Side-chain changes in a minibinder against RusA

The target was the crossover junction endodeoxyribonuclease RusA from Candidatus Nomurabacteria, possibly a single domain of it: MKLVFDIEPVPASRPRVARWGVYYLKAYEQFRTDMRKLLLQVKRTMLAEPLKADISFFVRIPRSFSKKKRNEMDGTYCVSTMDLDNLEKAVYDSMNGHVYLDDKQIVEHTTRKKWVKDNPRIEITIKIV

The starting design was an 80-residue helical minibinder: GELEEMIKEIISLAQDGGLSDIMIASILKNIPAEEVEDFEPIIYILGKGNEDILQEVIDDEDTSPAVRKVLKKMLKKLKQ

Predicted complex (target, then binder):
């Protein structure tokens, strides 16, 4: 099963500053809402088997960067404060009860994140092991 | 204080690409109406280069009138 979500990656939040955490939580809640809407267009397979996941996160280069810098970054590996494991958690949690029953079924995974100038998205392949 | 720590963290995240459009919109939309003027430095940092996001939040019916007013003023400033 191959899925493409036209949504900007958002990590599951772990705030350091108490007030900052409220804003992270609200952003994560919005991501979950937007993912739920996108998943309405995806077959509700409710897989029960052990699964392998392959995920590519395409992270938008900040628009505040110069055009020259954004062109240089496009397509390169994304080194950012959005930790890859937090990005994975956000996606896995969103697919629970839709693509599969529970994300504990993910027994093997491969993930990467890359910068993009245009078309931020999440690409996912789910296979039965 | 806490606001100064938030400003430092937001600057760092903006420079490292750690703020998605969803995160920026959420911060702007959820600023407490009674504190929105204290948030002006954060609004500037988040809005610079993101005028389309500012407009999106301004147009959101759930955005408080006080926040919308400050965002409109900021958008005008950034387009100058």
């Amino acid at each position: 099963m191959k899925l493409v979500f036209d949504i900007e990656p958002v990590p599951a939040s772990r705030p350091r500053v108490a007030r900052w955490g409220v804003y992270y939580l609200k952003a994560y809640e919005q991501f979950r809402t937007d993912m739920r809407k996108l998943l309405l267009q995806v077959k509700r397979t409710m897989l029960a088997e052990p699964l392998k996941a392959d995920i590519s996160f395409f992270v938008r280069i900040p628009r505040s960067f110069s055009k020259k810098k954004r062109n240089e970054m496009d397509g390169t590996y994304c080194v950012s404060t959005m930790d890859l494991d937090n990005l994975e958690k956000a996606v896995y949690d969103s697919m629970n009860g839709h693509v599969y029953l529970d994300d504990k079924q993910i027994v093997e995974h491969t993930t990467r994140k890359k910068w993009v100038k245009d078309n931020p998205r999440i690409e996912i392949t789910i296979k039965i092991v | 204080g806490e606001l100064e720590e938030m400003i430092k963290e937001i600057i760092s995240l903006a420079q490292d690409g750690g703020l998605s459009d969803i995160m920026i919109a959420s911060i702007l939309k959820n600023i407490p109406a009674e504190e929105v003027e204290d948030f002006e430095p954060i609004i500037y940092i988040l809005g610079k280069g993101n005028e389309d996001i500012l407009q999106e939040v301004i147009d959101d019916e759930d955005t408080s009138p006080a926040v919308r007013k400050v965002l409109k003023k900021m958008l005008k400033k950034l387009k100058q």

In the starting model, the binder's first three helices gathered around a helical part of the target bearing Arg19, Trp20, Tyr23 and Ala27. Nearby, binder Asp21 formed salt bridges with target Arg60 and Arg63, and the end of helix 1 reached target Thr81 in a loop. All complexes described here were modeled, so every binding outcome is a prediction rather than a measurement. Each design changed the current lead, initially the starting binder, and was compared with it.

The first design, Ile53Arg, replaced a helix 4 residue that grazed target Arg63. The predicted effect was negative. No reliable binding pose emerged, perhaps because the new arginine brought positive charge near another arginine.

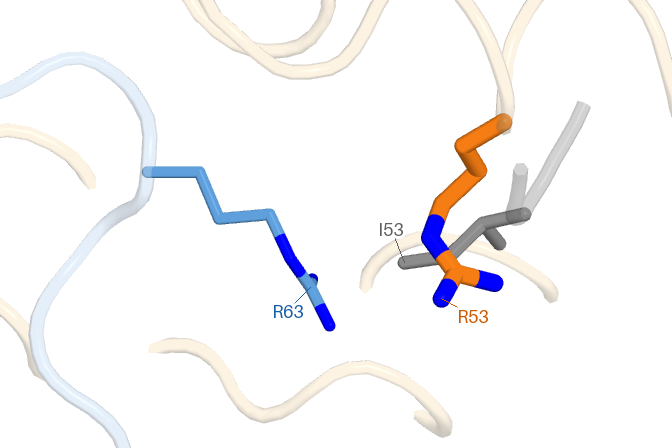
Ile53Arg is shown beside target Arg63, with the old side chain in gray, the new one in orange and target residues in blue. Only one of the repeated predictions is pictured each time, with dashes for its possible hydrogen bonds; the text goes by what most predictions agree on, which may be fewer bonds.

Gln15Met altered a helix 1 residue in marginal contact with target Phe65. It had a negative predicted effect. The binder could not be placed with confidence, which so faint an original contact does not explain.

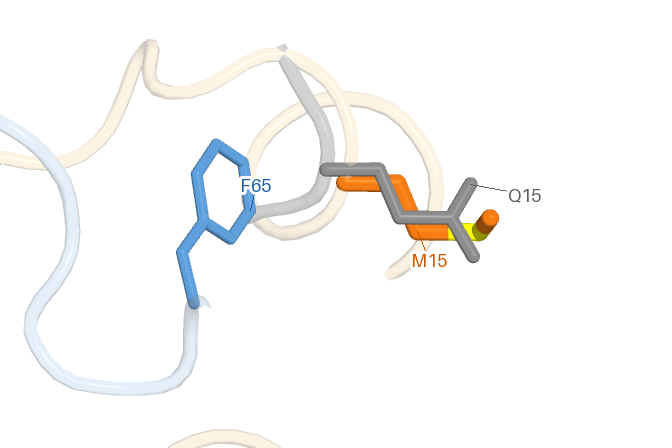
Gln15Met is shown with target Phe65.

Met6Trp and Ile27Trp came together. Met6, in helix 1, had rested against target Arg19, Trp20 and Tyr23, and Ile27, in helix 2, against the same two aromatic rings. The predicted effect was negative, and the pose was uncertain. Two bulky indoles may have crowded the space those rings needed.

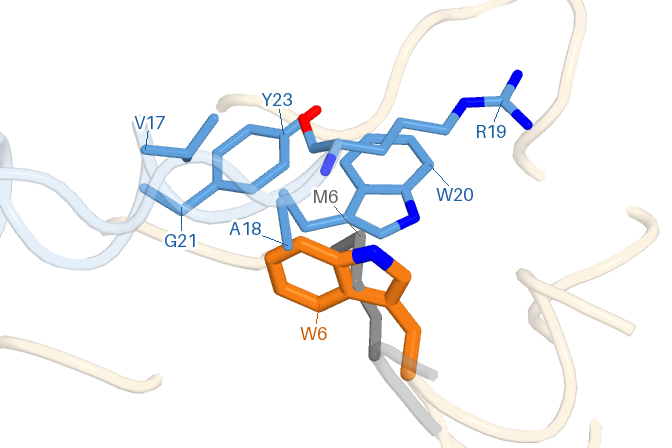
Met6Trp is shown with target residues including Arg19, Trp20 and Tyr23.

Another design paired Met6Leu, at that same methionine, with Asp21Tyr in helix 2. Besides its two salt bridges, Asp21 had made a backbone hydrogen bond with target Glu8. The prediction was negative, with no dependable pose. Tyrosine cannot replace a carboxylate's attraction to arginines, though either change could have been responsible.

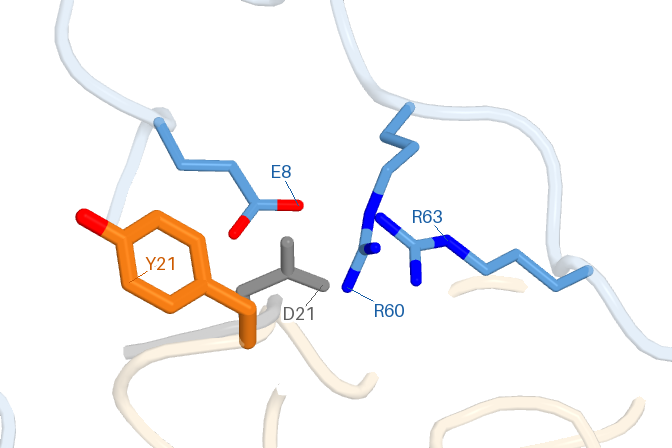
Asp21Tyr is shown with target Glu8, Arg60 and Arg63.

Ile10Met and Asp16Ser changed helix 1 residues that had touched target Trp20 and Thr81, respectively. The predicted effect was positive, and this design became the current lead. Met10 still lay against the tryptophan, while Ser16 hydrogen-bonded to the threonine. Binder Met6 and Glu9 gained backbone-mediated hydrogen bonds to target Trp20 and Arg16, although Glu2 and Met6 lost other contacts. A flexible methionine may have let the helix settle differently, but neither change was tested alone here.

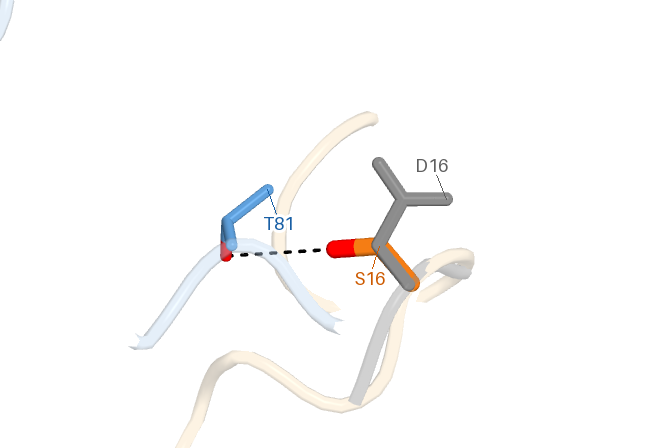
Asp16Ser is shown with target Thr81.

Met6Leu was next combined with Ser20His. Met6 now touched target Val17, Arg19 and Trp20, and Ser20, in a binder loop, touched target Glu8. The pair had a strongly negative predicted effect and left the pose unresolved. Both designs containing Leu6 fared poorly, hinting that branching fitted badly there, but each carried a second change.

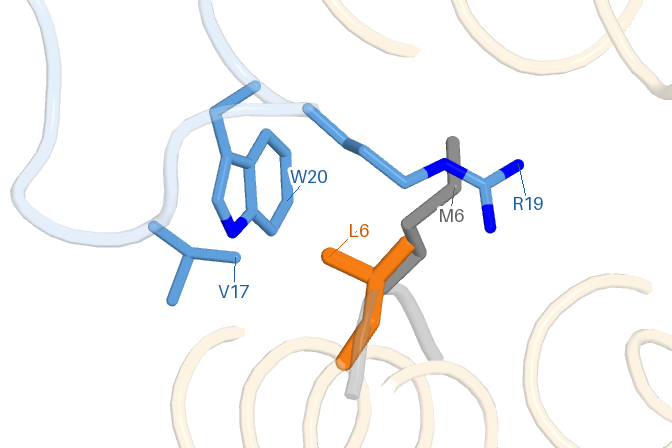
Met6Leu is shown with target Val17, Arg19 and Trp20.

Ile27Phe and Ile42Tyr replaced residues in helices 2 and 3 that both contacted target Trp20, with Ile27 also meeting target Tyr23. The predicted effect was strongly negative. No convincing complex formed in the model, possibly because the added rings overfilled the space around the tryptophan.

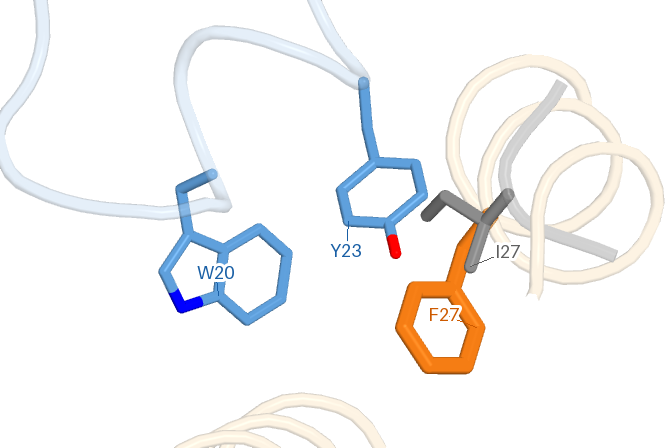
Ile27Phe is shown with target Trp20 and Tyr23.

Lys48His changed a loop residue that only brushed target Ser64. The predicted effect was neutral, so the current lead kept Lys48. Histidine made fuller contact with the serine, but this peripheral packing apparently added little.

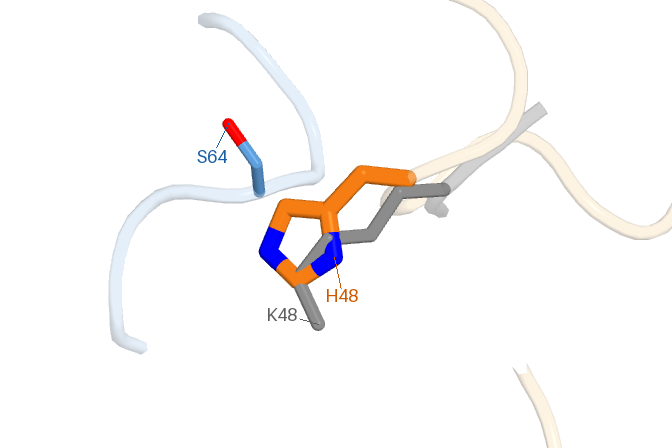
Lys48His is shown with target Ser64.

Glu9Lys and Glu35Arg reversed two charges. Glu9, in helix 1, had lain against target Pro15, Arg16, Val17 and Trp20, hydrogen-bonding to target Tyr24 and to the backbone of Arg16 and Val17. Glu35, in a binder loop, had formed a salt bridge with target Arg19. The prediction was strongly negative, and no trustworthy pose remained. Lysine's side chain cannot accept hydrogen bonds as a carboxylate does, and Arg35 may have repelled the target's arginine.

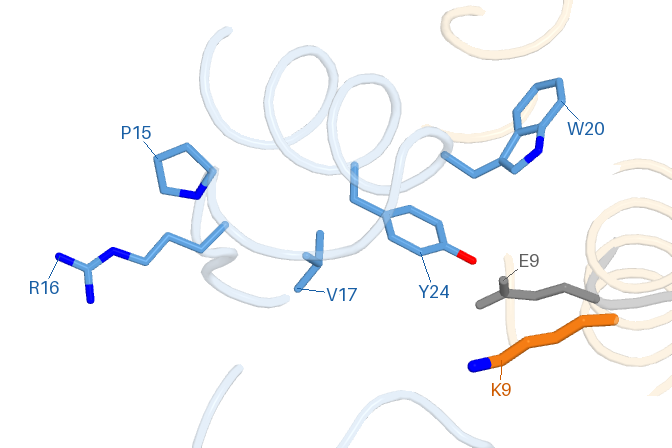
Glu9Lys is shown with target Pro15, Arg16, Val17, Trp20 and Tyr24.

Ile22Arg came with Ile42Ala. Ile22, in helix 2, had nestled among target Val10, Ala27, Gln30 and Phe31, while Ile42 flanked target Trp20. Their joint predicted effect was strongly negative, with the binder's placement uncertain. Putting a charge into a largely nonpolar patch and removing packing from the tryptophan were both plausible costs.

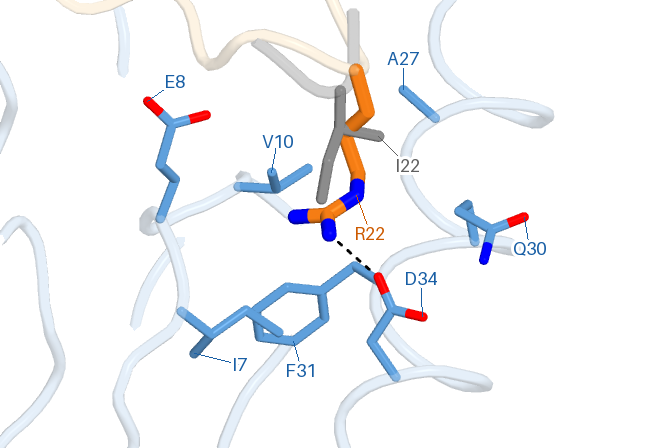
Ile22Arg is shown with target residues including Val10, Ala27, Gln30 and Phe31.

Glu9Tyr, on its own, replaced the glutamate bonded to the target's backbone and Tyr24. The predicted effect was strongly negative. The model offered no reliable pose, suggesting that a large neutral ring could not stand in for the carboxylate's hydrogen bonds.

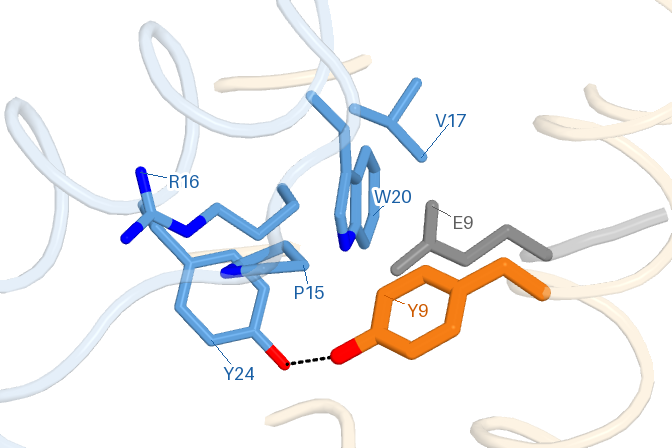
Glu9Tyr is shown with target Pro15, Arg16, Val17, Trp20 and Tyr24.

Glu9Asp shortened that same side chain, while Ser16Ala removed the hydroxyl from the residue bonded to target Thr81. Together they had a strongly negative predicted effect and gave no clear pose. Aspartate kept the charge but may have lacked the reach, although the alanine could also have contributed.

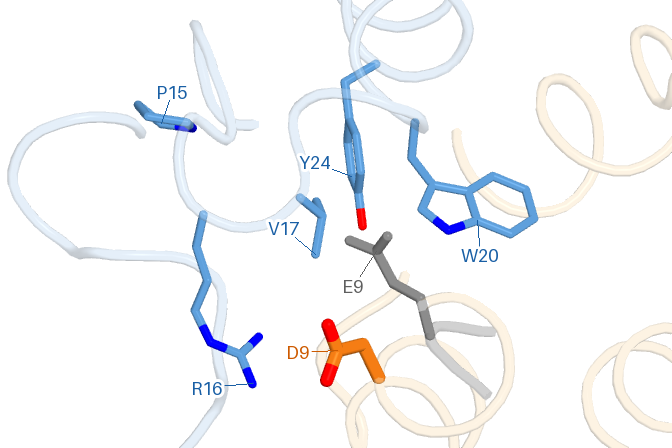
Glu9Asp is shown with target Pro15, Arg16, Val17, Trp20 and Tyr24.

Ser26Glu changed a helix 2 residue that had touched target Ala27 and hydrogen-bonded to the backbone of target Tyr23. The predicted effect was negative. Glu26 lay against target Tyr23 and Lys26 and formed a salt bridge with the lysine. Contacts shifted elsewhere too, with some gained but the bond from binder Met6 to target Trp20 lost. The salt bridge probably did not repay the cost of fitting a long, charged group close to the target helix.

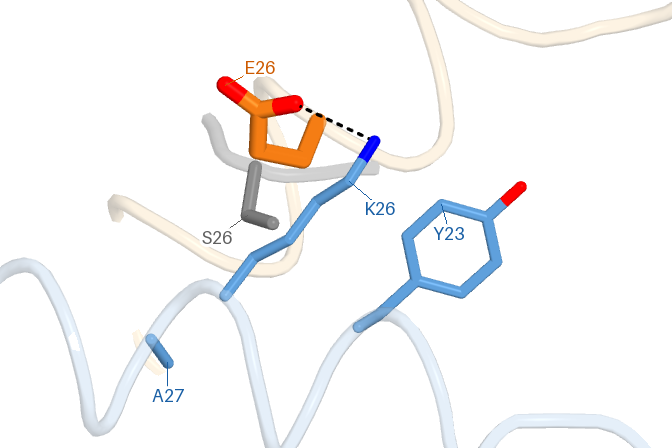
Ser26Glu is shown with target Tyr23, Lys26 and Ala27.

Ser26Val replaced the same hydrogen-bonding serine with a nonpolar residue. The predicted effect was strongly positive, making this the current lead. Val26 fitted against target Tyr23, Lys26 and Ala27, and binder Asn30 traded a hydrogen bond with target Lys26 for a backbone one with Tyr23. Compact hydrophobic packing seemed to suit this spot better than either a hydroxyl or a charge.

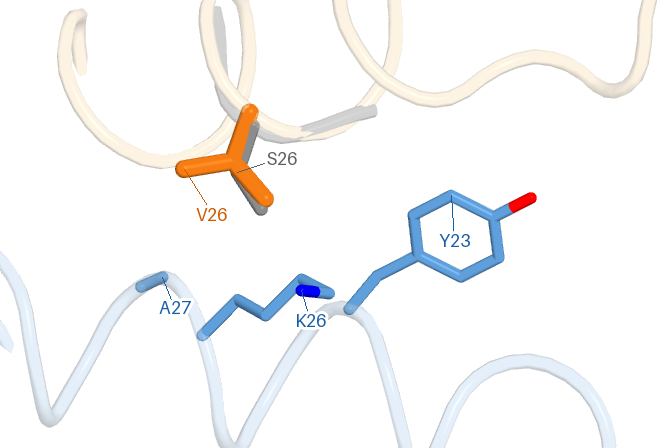
Ser26Val is shown with target Tyr23, Lys26 and Ala27.

Val26Leu enlarged the residue making those three contacts, and Lys48Arg altered the loop residue skimming target Ser64. The prediction was strongly negative. Arg48 met the serine, but Leu26 no longer touched target Tyr23. Binder Ile22 also lost target Val10 and Phe31, and Glu2 lost its salt bridge to target Arg19. Leucine may have wedged helix 2 away, though its effect was not isolated.

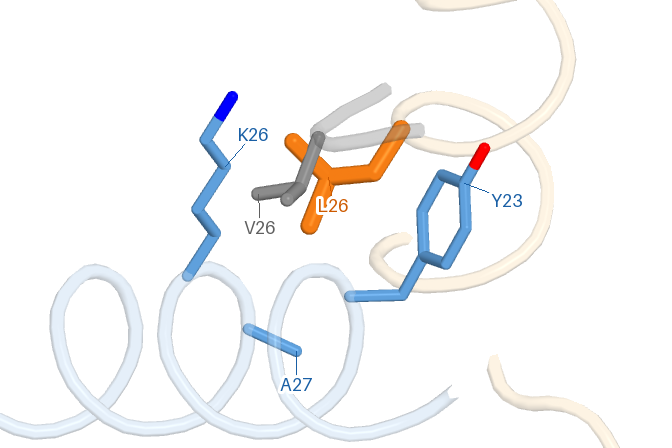
Val26Leu is shown with target Tyr23, Lys26 and Ala27.

Ser20Thr and Ile22Val changed the loop residue beside target Glu8 and the helix 2 residue among target Val10, Ala27, Gln30 and Phe31. The predicted effect was positive, and both entered the current lead. Thr20 reached target Val10 as well as Glu8, while Val22 kept only Ala27 and Gln30. Adding a methyl group at one position and removing one nearby may have improved their combined fit.

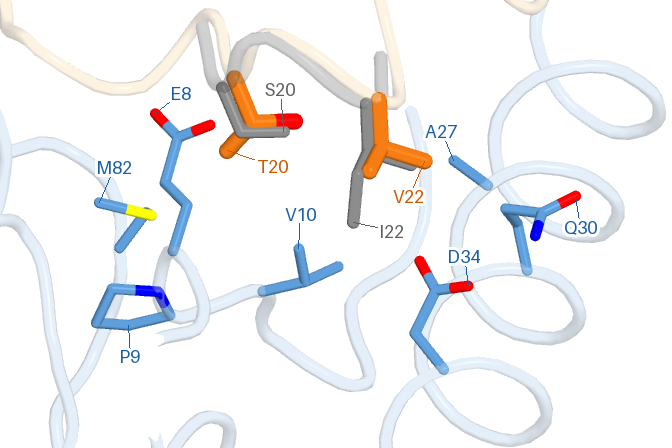
Ile22Val and Ser20Thr are shown with target residues including Glu8, Val10, Ala27 and Gln30.

Ser16Asp restored the original residue where serine had touched and hydrogen-bonded to target Thr81. The predicted effect was neutral, and Ser16 stayed. Aspartate kept the contact without the hydrogen bond, while binder Thr20 picked up target Met82. That bond therefore seemed to matter little, hinting that Ile10Met had supplied more of the earlier joint gain.

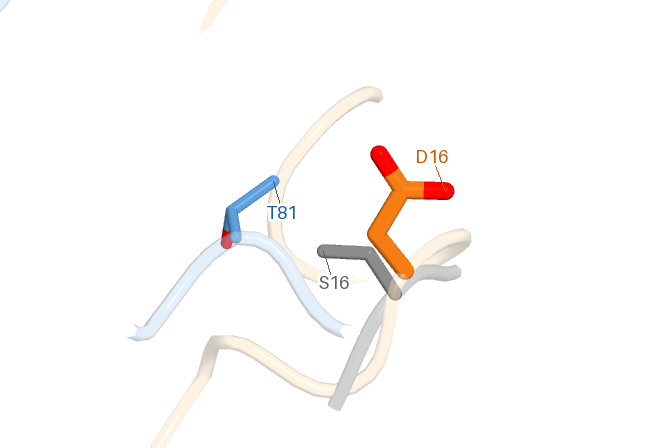
Ser16Asp is shown with target Thr81.

The best design overall, predicted to bind far better than the start, carried Ile10Met, Asp16Ser, Ser20Thr, Ile22Val and Ser26Val: GELEEMIKEMISLAQSGGLTDVMIAVILKNIPAEEVEDFEPIIYILGKGNEDILQEVIDDEDTSPAVRKVLKKMLKKLKQ

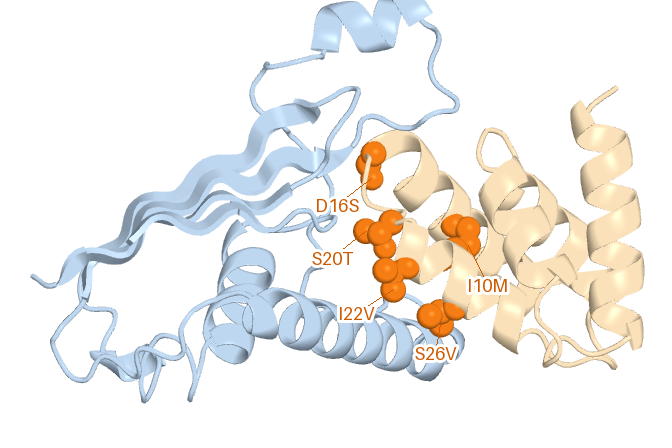
The whole final complex is shown with the target in pale blue, the binder in pale orange and the side chains that differ from the start as orange spheres.

For this target, the predictions favor a binder that surrounds target Trp20 with nonpolar side chains, here Met6, Met10, Ile27, Phe39 and Ile42. They favor a compact valine at binder position 26 against target Tyr23, Lys26 and Ala27, the clearest single gain, along with Thr20 and Val22 as a pair. Among polar contacts, they favor glutamate at binder position 9 to reach the target's backbone and Tyr24. They also support keeping binder Asp21 opposite target Arg60 and Arg63, and binder Glu35 opposite target Arg19, although those two were changed only in combinations. Binder positions 16 and 48 appear more tolerant.

The predictions disfavor replacing binder Glu9, or placing glutamate at 26, methionine at 15 or arginine at 53. Paired changes also argue, less directly, against aromatic bulk at binder positions 6, 27 and 42, leucine at 6 or 26, and a positive charge at 22.